Side chains at the interface of a nanobody and a DUF493 protein

The starting design was a 125-residue nanobody (VHH), modelled with all three CDR loops against a mostly helical face of its target, a DUF493 domain-containing protein from Alteromonadaceae. The structures and binding changes described here were all predicted by computation, and none was observed experimentally.

Target sequence: MENQIEYQFPSEPQAYRFLNTVSHFDCEGLVVKYGQSSRHVKVKYRYAVGEFDGTLSKLDDLARELAGEEVS

Starting nanobody: QVQLVESGGGSVQAGGSLRLSCAASGNTSRLFKMGWFRQGPGKEREGVASIIRVVGVTYYTDSVKGRFTISQDNAKNTIYLQMNSLKPEDTAMYFCAGEDLDVPPGPGPEGYDYWGRGTQVTVSS

Co-folded model of the target and the binder:
Amino acid sequence: MENQIEYQFPSEPQAYRFLNTVSHFDCEGLVVKYGQSSRHVKVKYRYAVGEFDGTLSKLDDLARELAGEEVS
Amino acid sequence: QVQLVESGGGSVQAGGSLRLSCAASGNTSRLFKMGWFRQGPGKEREGVASIIRVVGVTYYTDSVKGRFTISQDNAKNTIYLQMNSLKPEDTAMYFCAGEDLDVPPGPGPEGYDYWGRGTQVTVSS
Repeated sequence: MENQIEYQFPSEPQAYRFLNTVSHFDCEGLVVKYGQSSRHVKVKYRYAVGEFDGTLSKLDDLARELAGEEVS
Repeated sequence: QVQLVESGGGSVQAGGSLRLSCAASGNTSRLFKMGWFRQGPGKEREGVASIIRVVGVTYYTDSVKGRFTISQDNAKNTIYLQMNSLKPEDTAMYFCAGEDLDVPPGPGPEGYDYWGRGTQVTVSS
């Protein structure tokens, strides 16, 4: 399965922290880049069908720490 | 205010192991990243290892990869540095450092806002 999510952050430093941290995640098919602005980060990755998506959980925890919100 | 206190330093023969601890206290919820730096005799302070607390992502300088492991116990607000296969070149004062979420990030040691007083590690040949 493939997942694609965009997050919005209150500032460029927080978006940078998110992008830089996620770029070191150990998951298949990882693509992370700025989205519609320097305060948006898009993430794409694959996960095994029928298993808990631990990468999504890590992304959500990280975004919450950085005051980010999913926008799509 | 965040305070960082290192412990676990000492003297060891080459090939030996040590485990460093760094306890954080105060307003620890503002810490995004924690890490270890070291400064050897006549050398500049250099990054050794770091960890992003909320997700456990780790970083290591090349000279310690495979030998050193950074870890955390967030319930105790503590990070650790397990140092294996120690070499004389690892001799240094080891410092714990923390990055504040509310301060813009910066390169190397300039990206860290809180510092411990250091713990000495001495590796004899």

Numbering runs sequentially along each chain and follows no antibody scheme. In CDR1, F32 lay against target R17, L62 and L66. In CDR2, I52 touched target T21, V54 sat on D61, L62 and E65, V55 on K58 and L62, V57 on T21 and F25, and Y59 on H24. CDR3 gathered around target R17, with a salt bridge from E99 and hydrogen bonds from the backbone of D100, L101 and V103, while P105 rested on target P13, Y16 and R17. Each round made substitutions in the parent, meaning the best nanobody up to that point.

Round 1. Against the target, the Y59P, L101W, V103I variant was predicted to perform far worse than the parent. It had no reliable placement, whereas the parent had Y59 on target H24 and the backbone of L101 and V103 bonded to target R17. Proline may have distorted CDR2, or the larger side chains may have crowded CDR3, but the effects could not be separated.

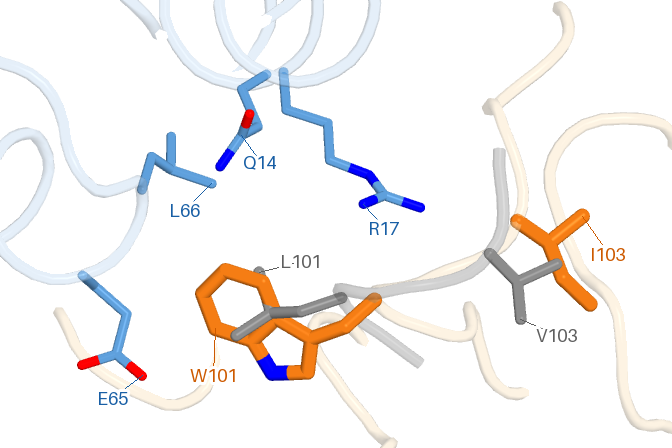
L101W and V103I near target Q14, R17, E65 and L66, with old side chains in gray, new ones in orange and target residues in blue. In every panel, a dashed line is a polar contact in that particular model; the discussion ignores those that don't recur across predictions.

Round 2. Introducing F32W and I52H into the binder sharply decreased its predicted affinity. F32 had lain on target R17, L62 and L66, and I52 on target T21, but the variant's position was too uncertain to assign contacts. An oversized indole and a polar imidazole replacing an aliphatic group were both plausible causes.

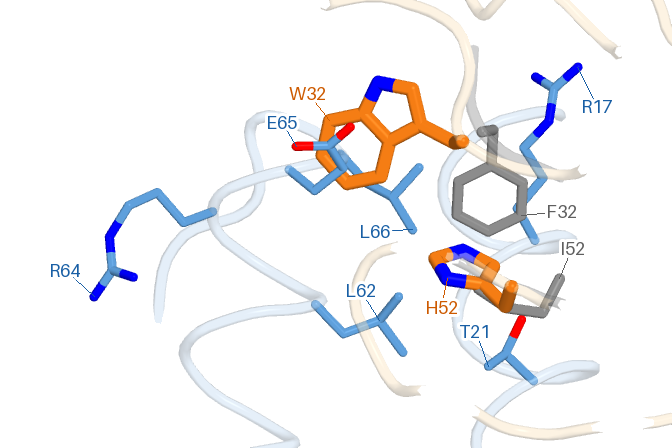
F32W and I52H, overlaid on the parent's pose, with target R17, T21, L62 and L66.

Round 3. Once F32T was introduced, the nanobody became a much weaker binder in the model. No convincing complex emerged, and here a single substitution was responsible. Threonine is short and partly polar, so it probably could not replace the phenyl ring against target L62, L66 and the long side chain of R17.

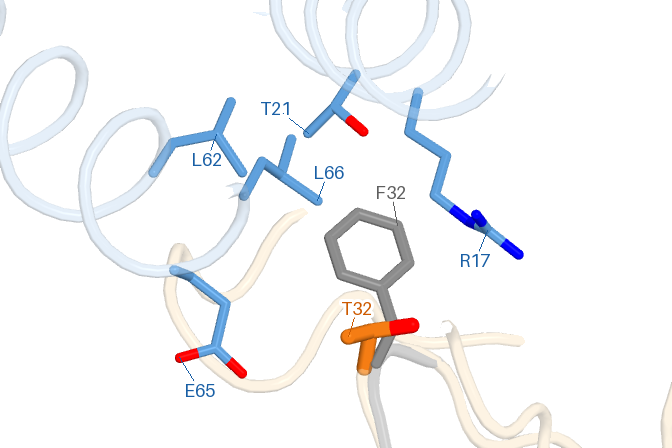
F32T, overlaid on the parent's pose, among target R17, T21, L62, E65 and L66.

Round 4. S29G, L31Y and L101R together severely impaired predicted binding. In the parent, S29 and L31 only grazed target E65, while the L101 backbone bonded to target R17. The variant could not be placed with confidence. A new positive charge near R17 might have been repelled, although the CDR1 substitutions could also have contributed.

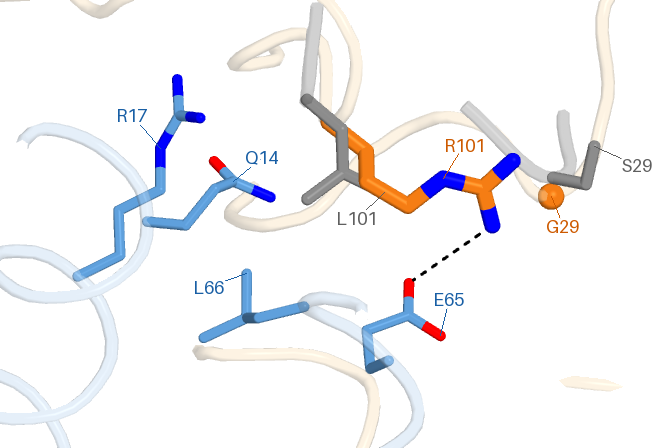
L101R and S29G with target Q14, R17, E65 and L66.

Round 5. The V55T variant performed far worse than the parent in the calculation. V55 had nestled against target K58 and L62, and with threonine there the binding mode became uncertain. The two side chains are nearly the same shape, which suggested that a hydroxyl was a poor replacement for a methyl on this nonpolar patch.

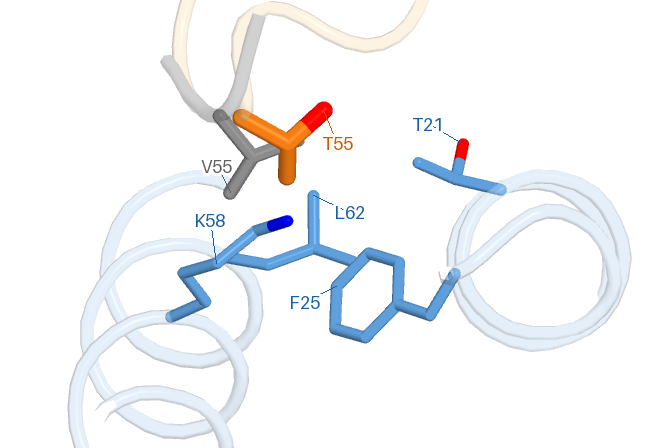
V55T, superimposed on the parent's pose, beside target T21, F25, K58 and L62.

Round 6. Introducing V55I greatly decreased the computed affinity. Isoleucine kept the hydrophobic character that valine had offered target K58 and L62, yet it too gave no dependable structure of the complex. Taken with round 5, this suggested a site sensitive to size as well as polarity, with little room for an extra carbon.

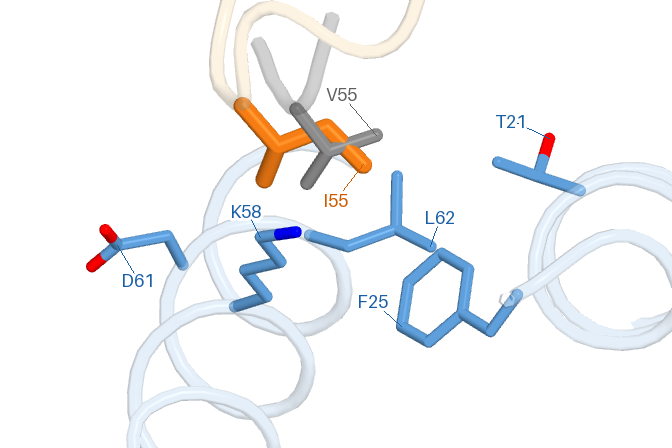
V55I beside target T21, F25, K58, D61 and L62.

Round 7. With F32S, E99V and P105I in place, the nanobody was expected to be a far weaker binder. These removed the ring lying on target R17, L62 and L66, the carboxylate paired with R17, and the proline resting on target P13, Y16 and R17. No trustworthy arrangement replaced the old one, and any of these losses could have been the cause.

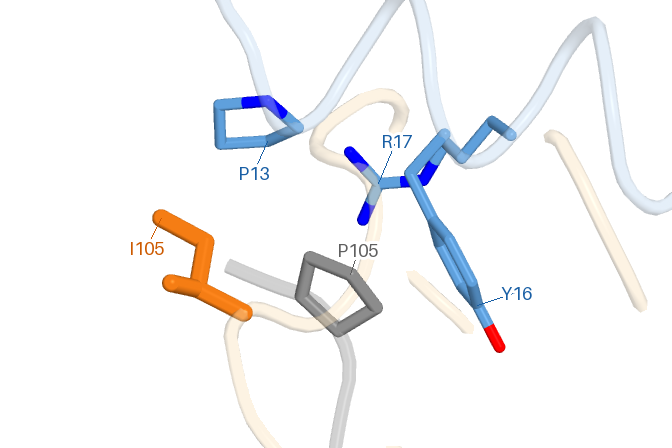
P105I, superimposed on the parent's pose, with target P13, Y16 and R17.

Round 8. V54P, tried alone, strongly impaired modelled binding. Valine had covered target D61, L62 and E65, and the variant found no well-defined seat. Proline restricts the backbone and lacks an amide hydrogen, so it may have reshaped CDR2 as well as giving up valine's branched surface.

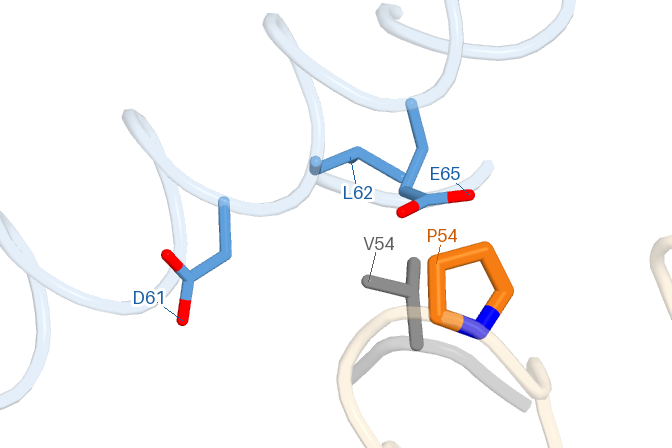
V54P next to target D61, L62 and E65.

Round 9. Against the target, the L101I variant was predicted to perform better than the parent. Leucine had contributed a backbone hydrogen bond to target R17. Isoleucine kept it, added another to target Q14, and settled against target E65 and L66. Moving the branch closer to the backbone apparently let the side chain fit against that helix. This variant became the parent.

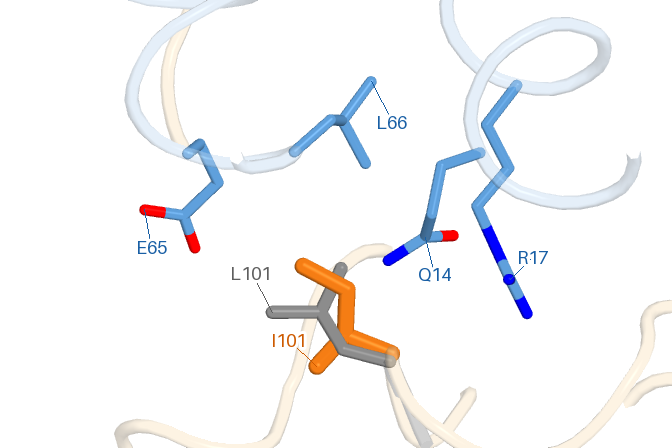
L101I with target Q14, R17, E65 and L66.

Round 10. Introducing L31T, F32L and Y59D lowered the predicted affinity by a wide margin. L31 had merely brushed target E65, while F32 had rested on target R17, L62 and L66 and Y59 on target H24. The new contacts could not be read reliably. Loss of the aromatic rings was a reasonable suspect, though no substitution was isolated.

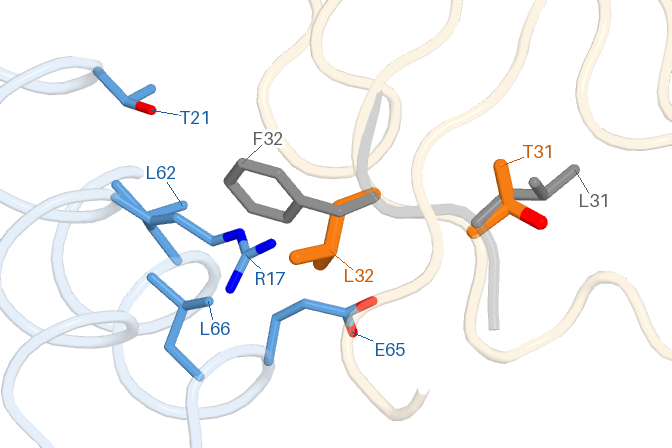
F32L and L31T, laid onto the parent's pose, with target R17, T21, L62, E65 and L66.

Round 11. Once I52V and D102N were introduced, the nanobody became a tighter binder in the model. The smaller V52 still touched target T21, and N102 made no lasting contact where D102 had skimmed target Q14. These contacts did not explain the gain or show which substitution supplied it. Both were carried forward along with L101I.

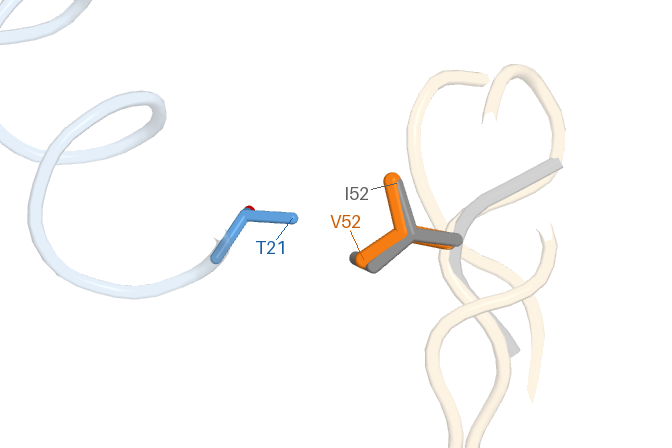
I52V beside target T21.

Round 12. The combination of V54P, V57E and V103L greatly impaired predicted binding. E57 kept valine's contacts with target T21 and F25, reached H24, and formed a salt bridge with K58, while L103 retained the backbone bond to target R17. P54, however, touched only target E65, having lost D61 and L62. Given round 8, proline was the likeliest cause, and the new salt bridge did not rescue the variant.

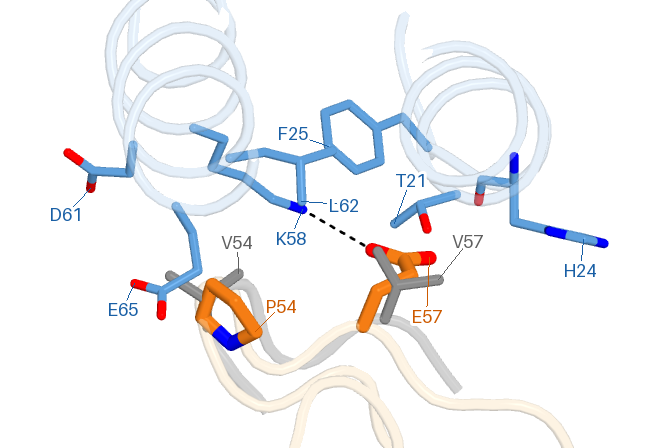
V57E and V54P with target T21, H24, F25, K58, D61, L62 and E65.

Round 13. The E99I, D100G variant was computed to perform far worse than the parent. Both original residues had held target R17, E99 by a salt bridge and D100 through its backbone, and without them the binder's orientation was unresolved. Isoleucine cannot pair with arginine, and glycine may have loosened the loop that presented the backbone to it.

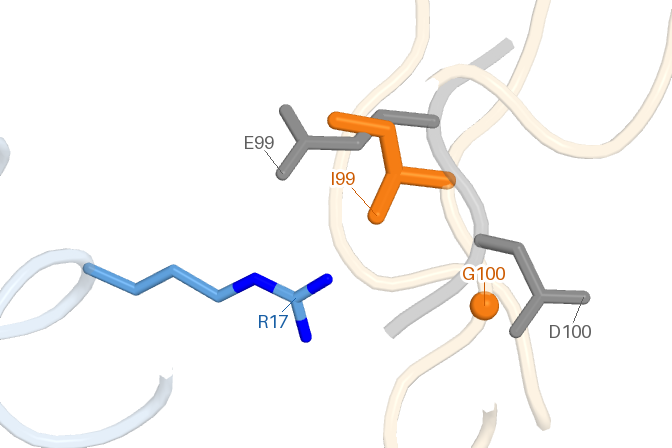
D100G and E99I with target R17.

Round 14. Introducing V57T, I101L and Y112F decreased the predicted affinity. T57 touched target H24 instead of T21 and F25. L101 kept its backbone bond to target R17 but lost the packing on E65 and L66, and position 112 had no persistent contact before or after. Undoing round 9 probably accounted for some of the loss, with V57T possibly adding to it.

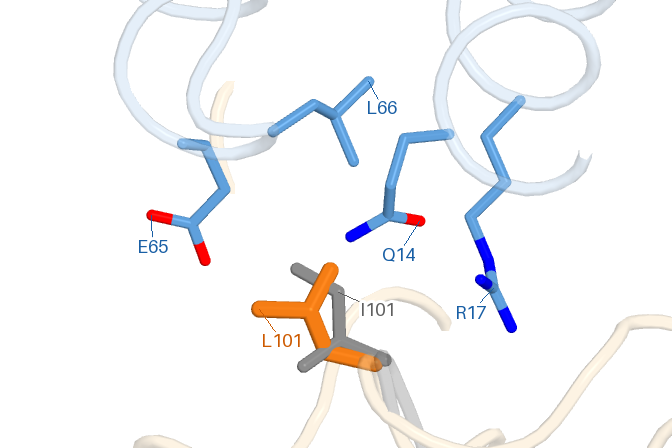
I101L near target Q14, R17, E65 and L66.

Round 15. With F32Y introduced, the nanobody was predicted to bind about as tightly as the parent. The ring stayed on target R17, L62 and L66, and tyrosine added hydrogen bonds to target T21 and the R17 backbone. Binder V57 also picked up target H24. The cost of stripping water from the hydroxyl may have offset the new bonds. The parent kept F32.

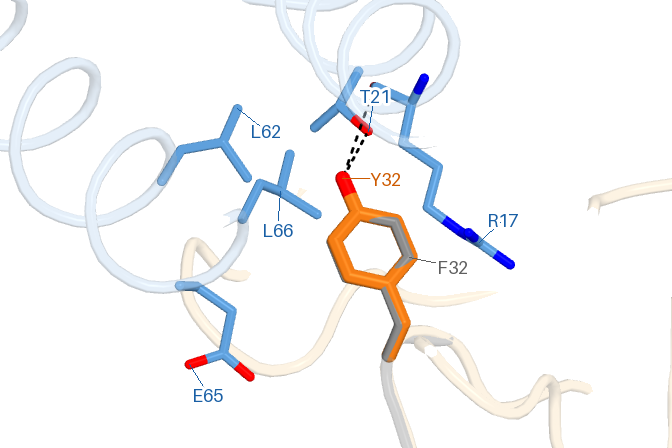
F32Y among target R17, T21, L62, E65 and L66.

Round 16. R30V, G106R and Y112F together improved modelled binding. None of these positions made sustained contact with the target before or after, so the interface offered no explanation. An indirect effect on loop conformation was possible, but could not be assigned to any one substitution. All three passed into the new parent.

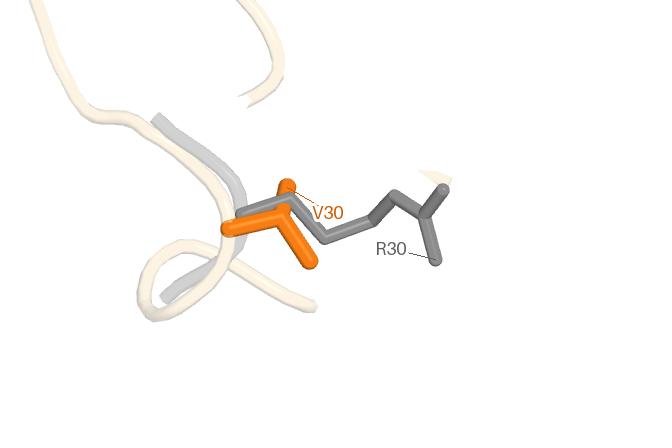
R30V, with no target residue near enough to be drawn.

Round 17. Against the target, the F32L, V55Q variant was expected to perform far worse than the parent. F32 had met target R17, L62 and L66, and V55 target K58 and L62, but the variant gave no credible bound arrangement. Losing the flat ring and putting a long polar side chain at position 55 may each have disturbed the packing around L62.

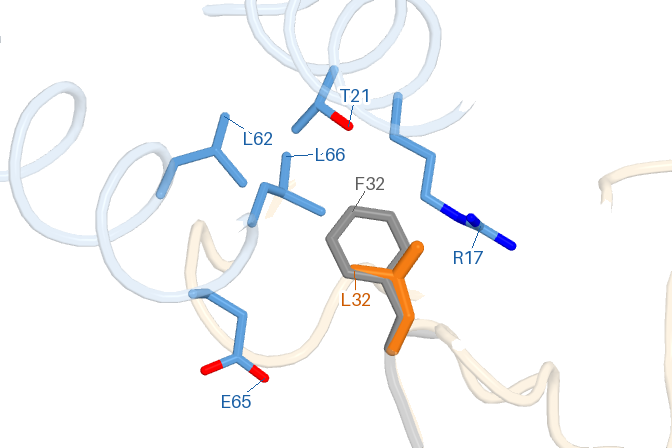
F32L, laid onto the parent's pose, with target R17, T21, L62, E65 and L66.

Round 18. Introducing V52N and P105Y caused a large drop in predicted affinity. N52 still touched target T21, but Y105 kept only target Y16, losing P13 and R17. Elsewhere, binder V55 gained target F25 and binder Y59 left target H24. The bulky tyrosine may have shifted the binder, although a polar residue at position 52 could also have been costly.

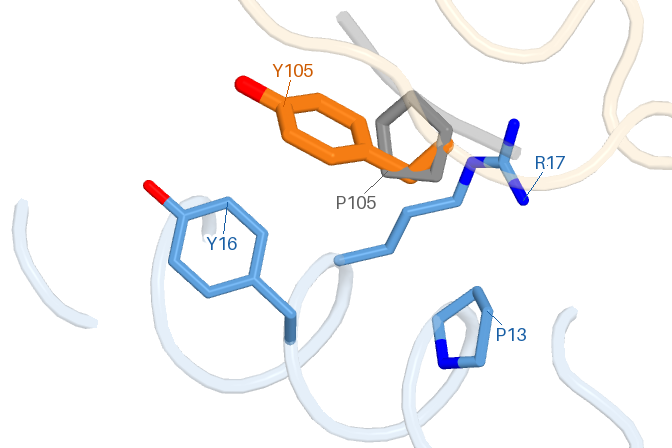
P105Y with target P13, Y16 and R17.

The best design overall came from round 16 and carried R30V, I52V, L101I, D102N, G106R and Y112F. It was predicted to bind far better than the starting nanobody, with a confidently modelled interface. It kept the main original contacts and added the packing of I101 on target E65 and L66, though the bond to Q14 seen in round 9 did not persist.

Final nanobody: QVQLVESGGGSVQAGGSLRLSCAASGNTSVLFKMGWFRQGPGKEREGVASIVRVVGVTYYTDSVKGRFTISQDNAKNTIYLQMNSLKPEDTAMYFCAGEDINVPPRPGPEGFDYWGRGTQVTVSS

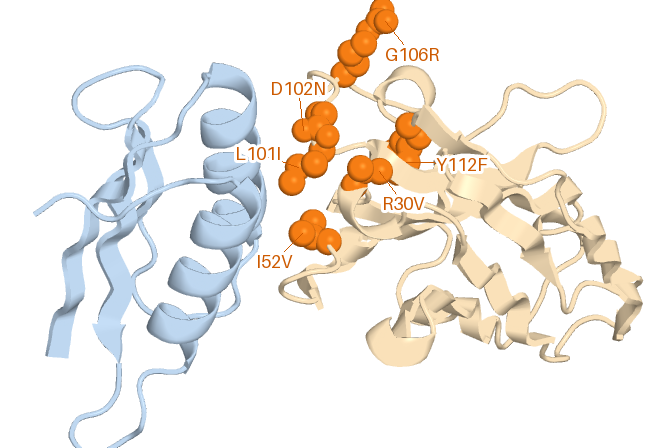
The whole final complex, with the target in pale blue, the binder in pale orange and the side chains that differ from the start as orange spheres.

For this target, the predictions favored a binder that surrounded R17 and covered the neighbouring L62 and L66 with closely fitting nonpolar side chains. In CDR3, that meant an acidic residue at 99, backbone hydrogen bonds from 100, 101 and 103, and a compact proline at 105, although E99 and P105 were only ever changed alongside other residues. The clearest gain came from isoleucine over leucine at 101. Binder position 32 favored a six-membered aromatic ring, with phenylalanine and tyrosine about equal.

In CDR2, the predictions favored small branched hydrophobes, with valine at 52, 54, 55 and 57, and Y59 retained against target H24. Single substitutions supported this at 54 and 55, while the rest depended on combined changes. The predictions argued most directly against threonine at 32, proline at 54, and either added polarity or added bulk at 55. They also gave no reason to pursue extra hydrogen bonds or salt bridges for their own sake, especially at the expense of existing packing.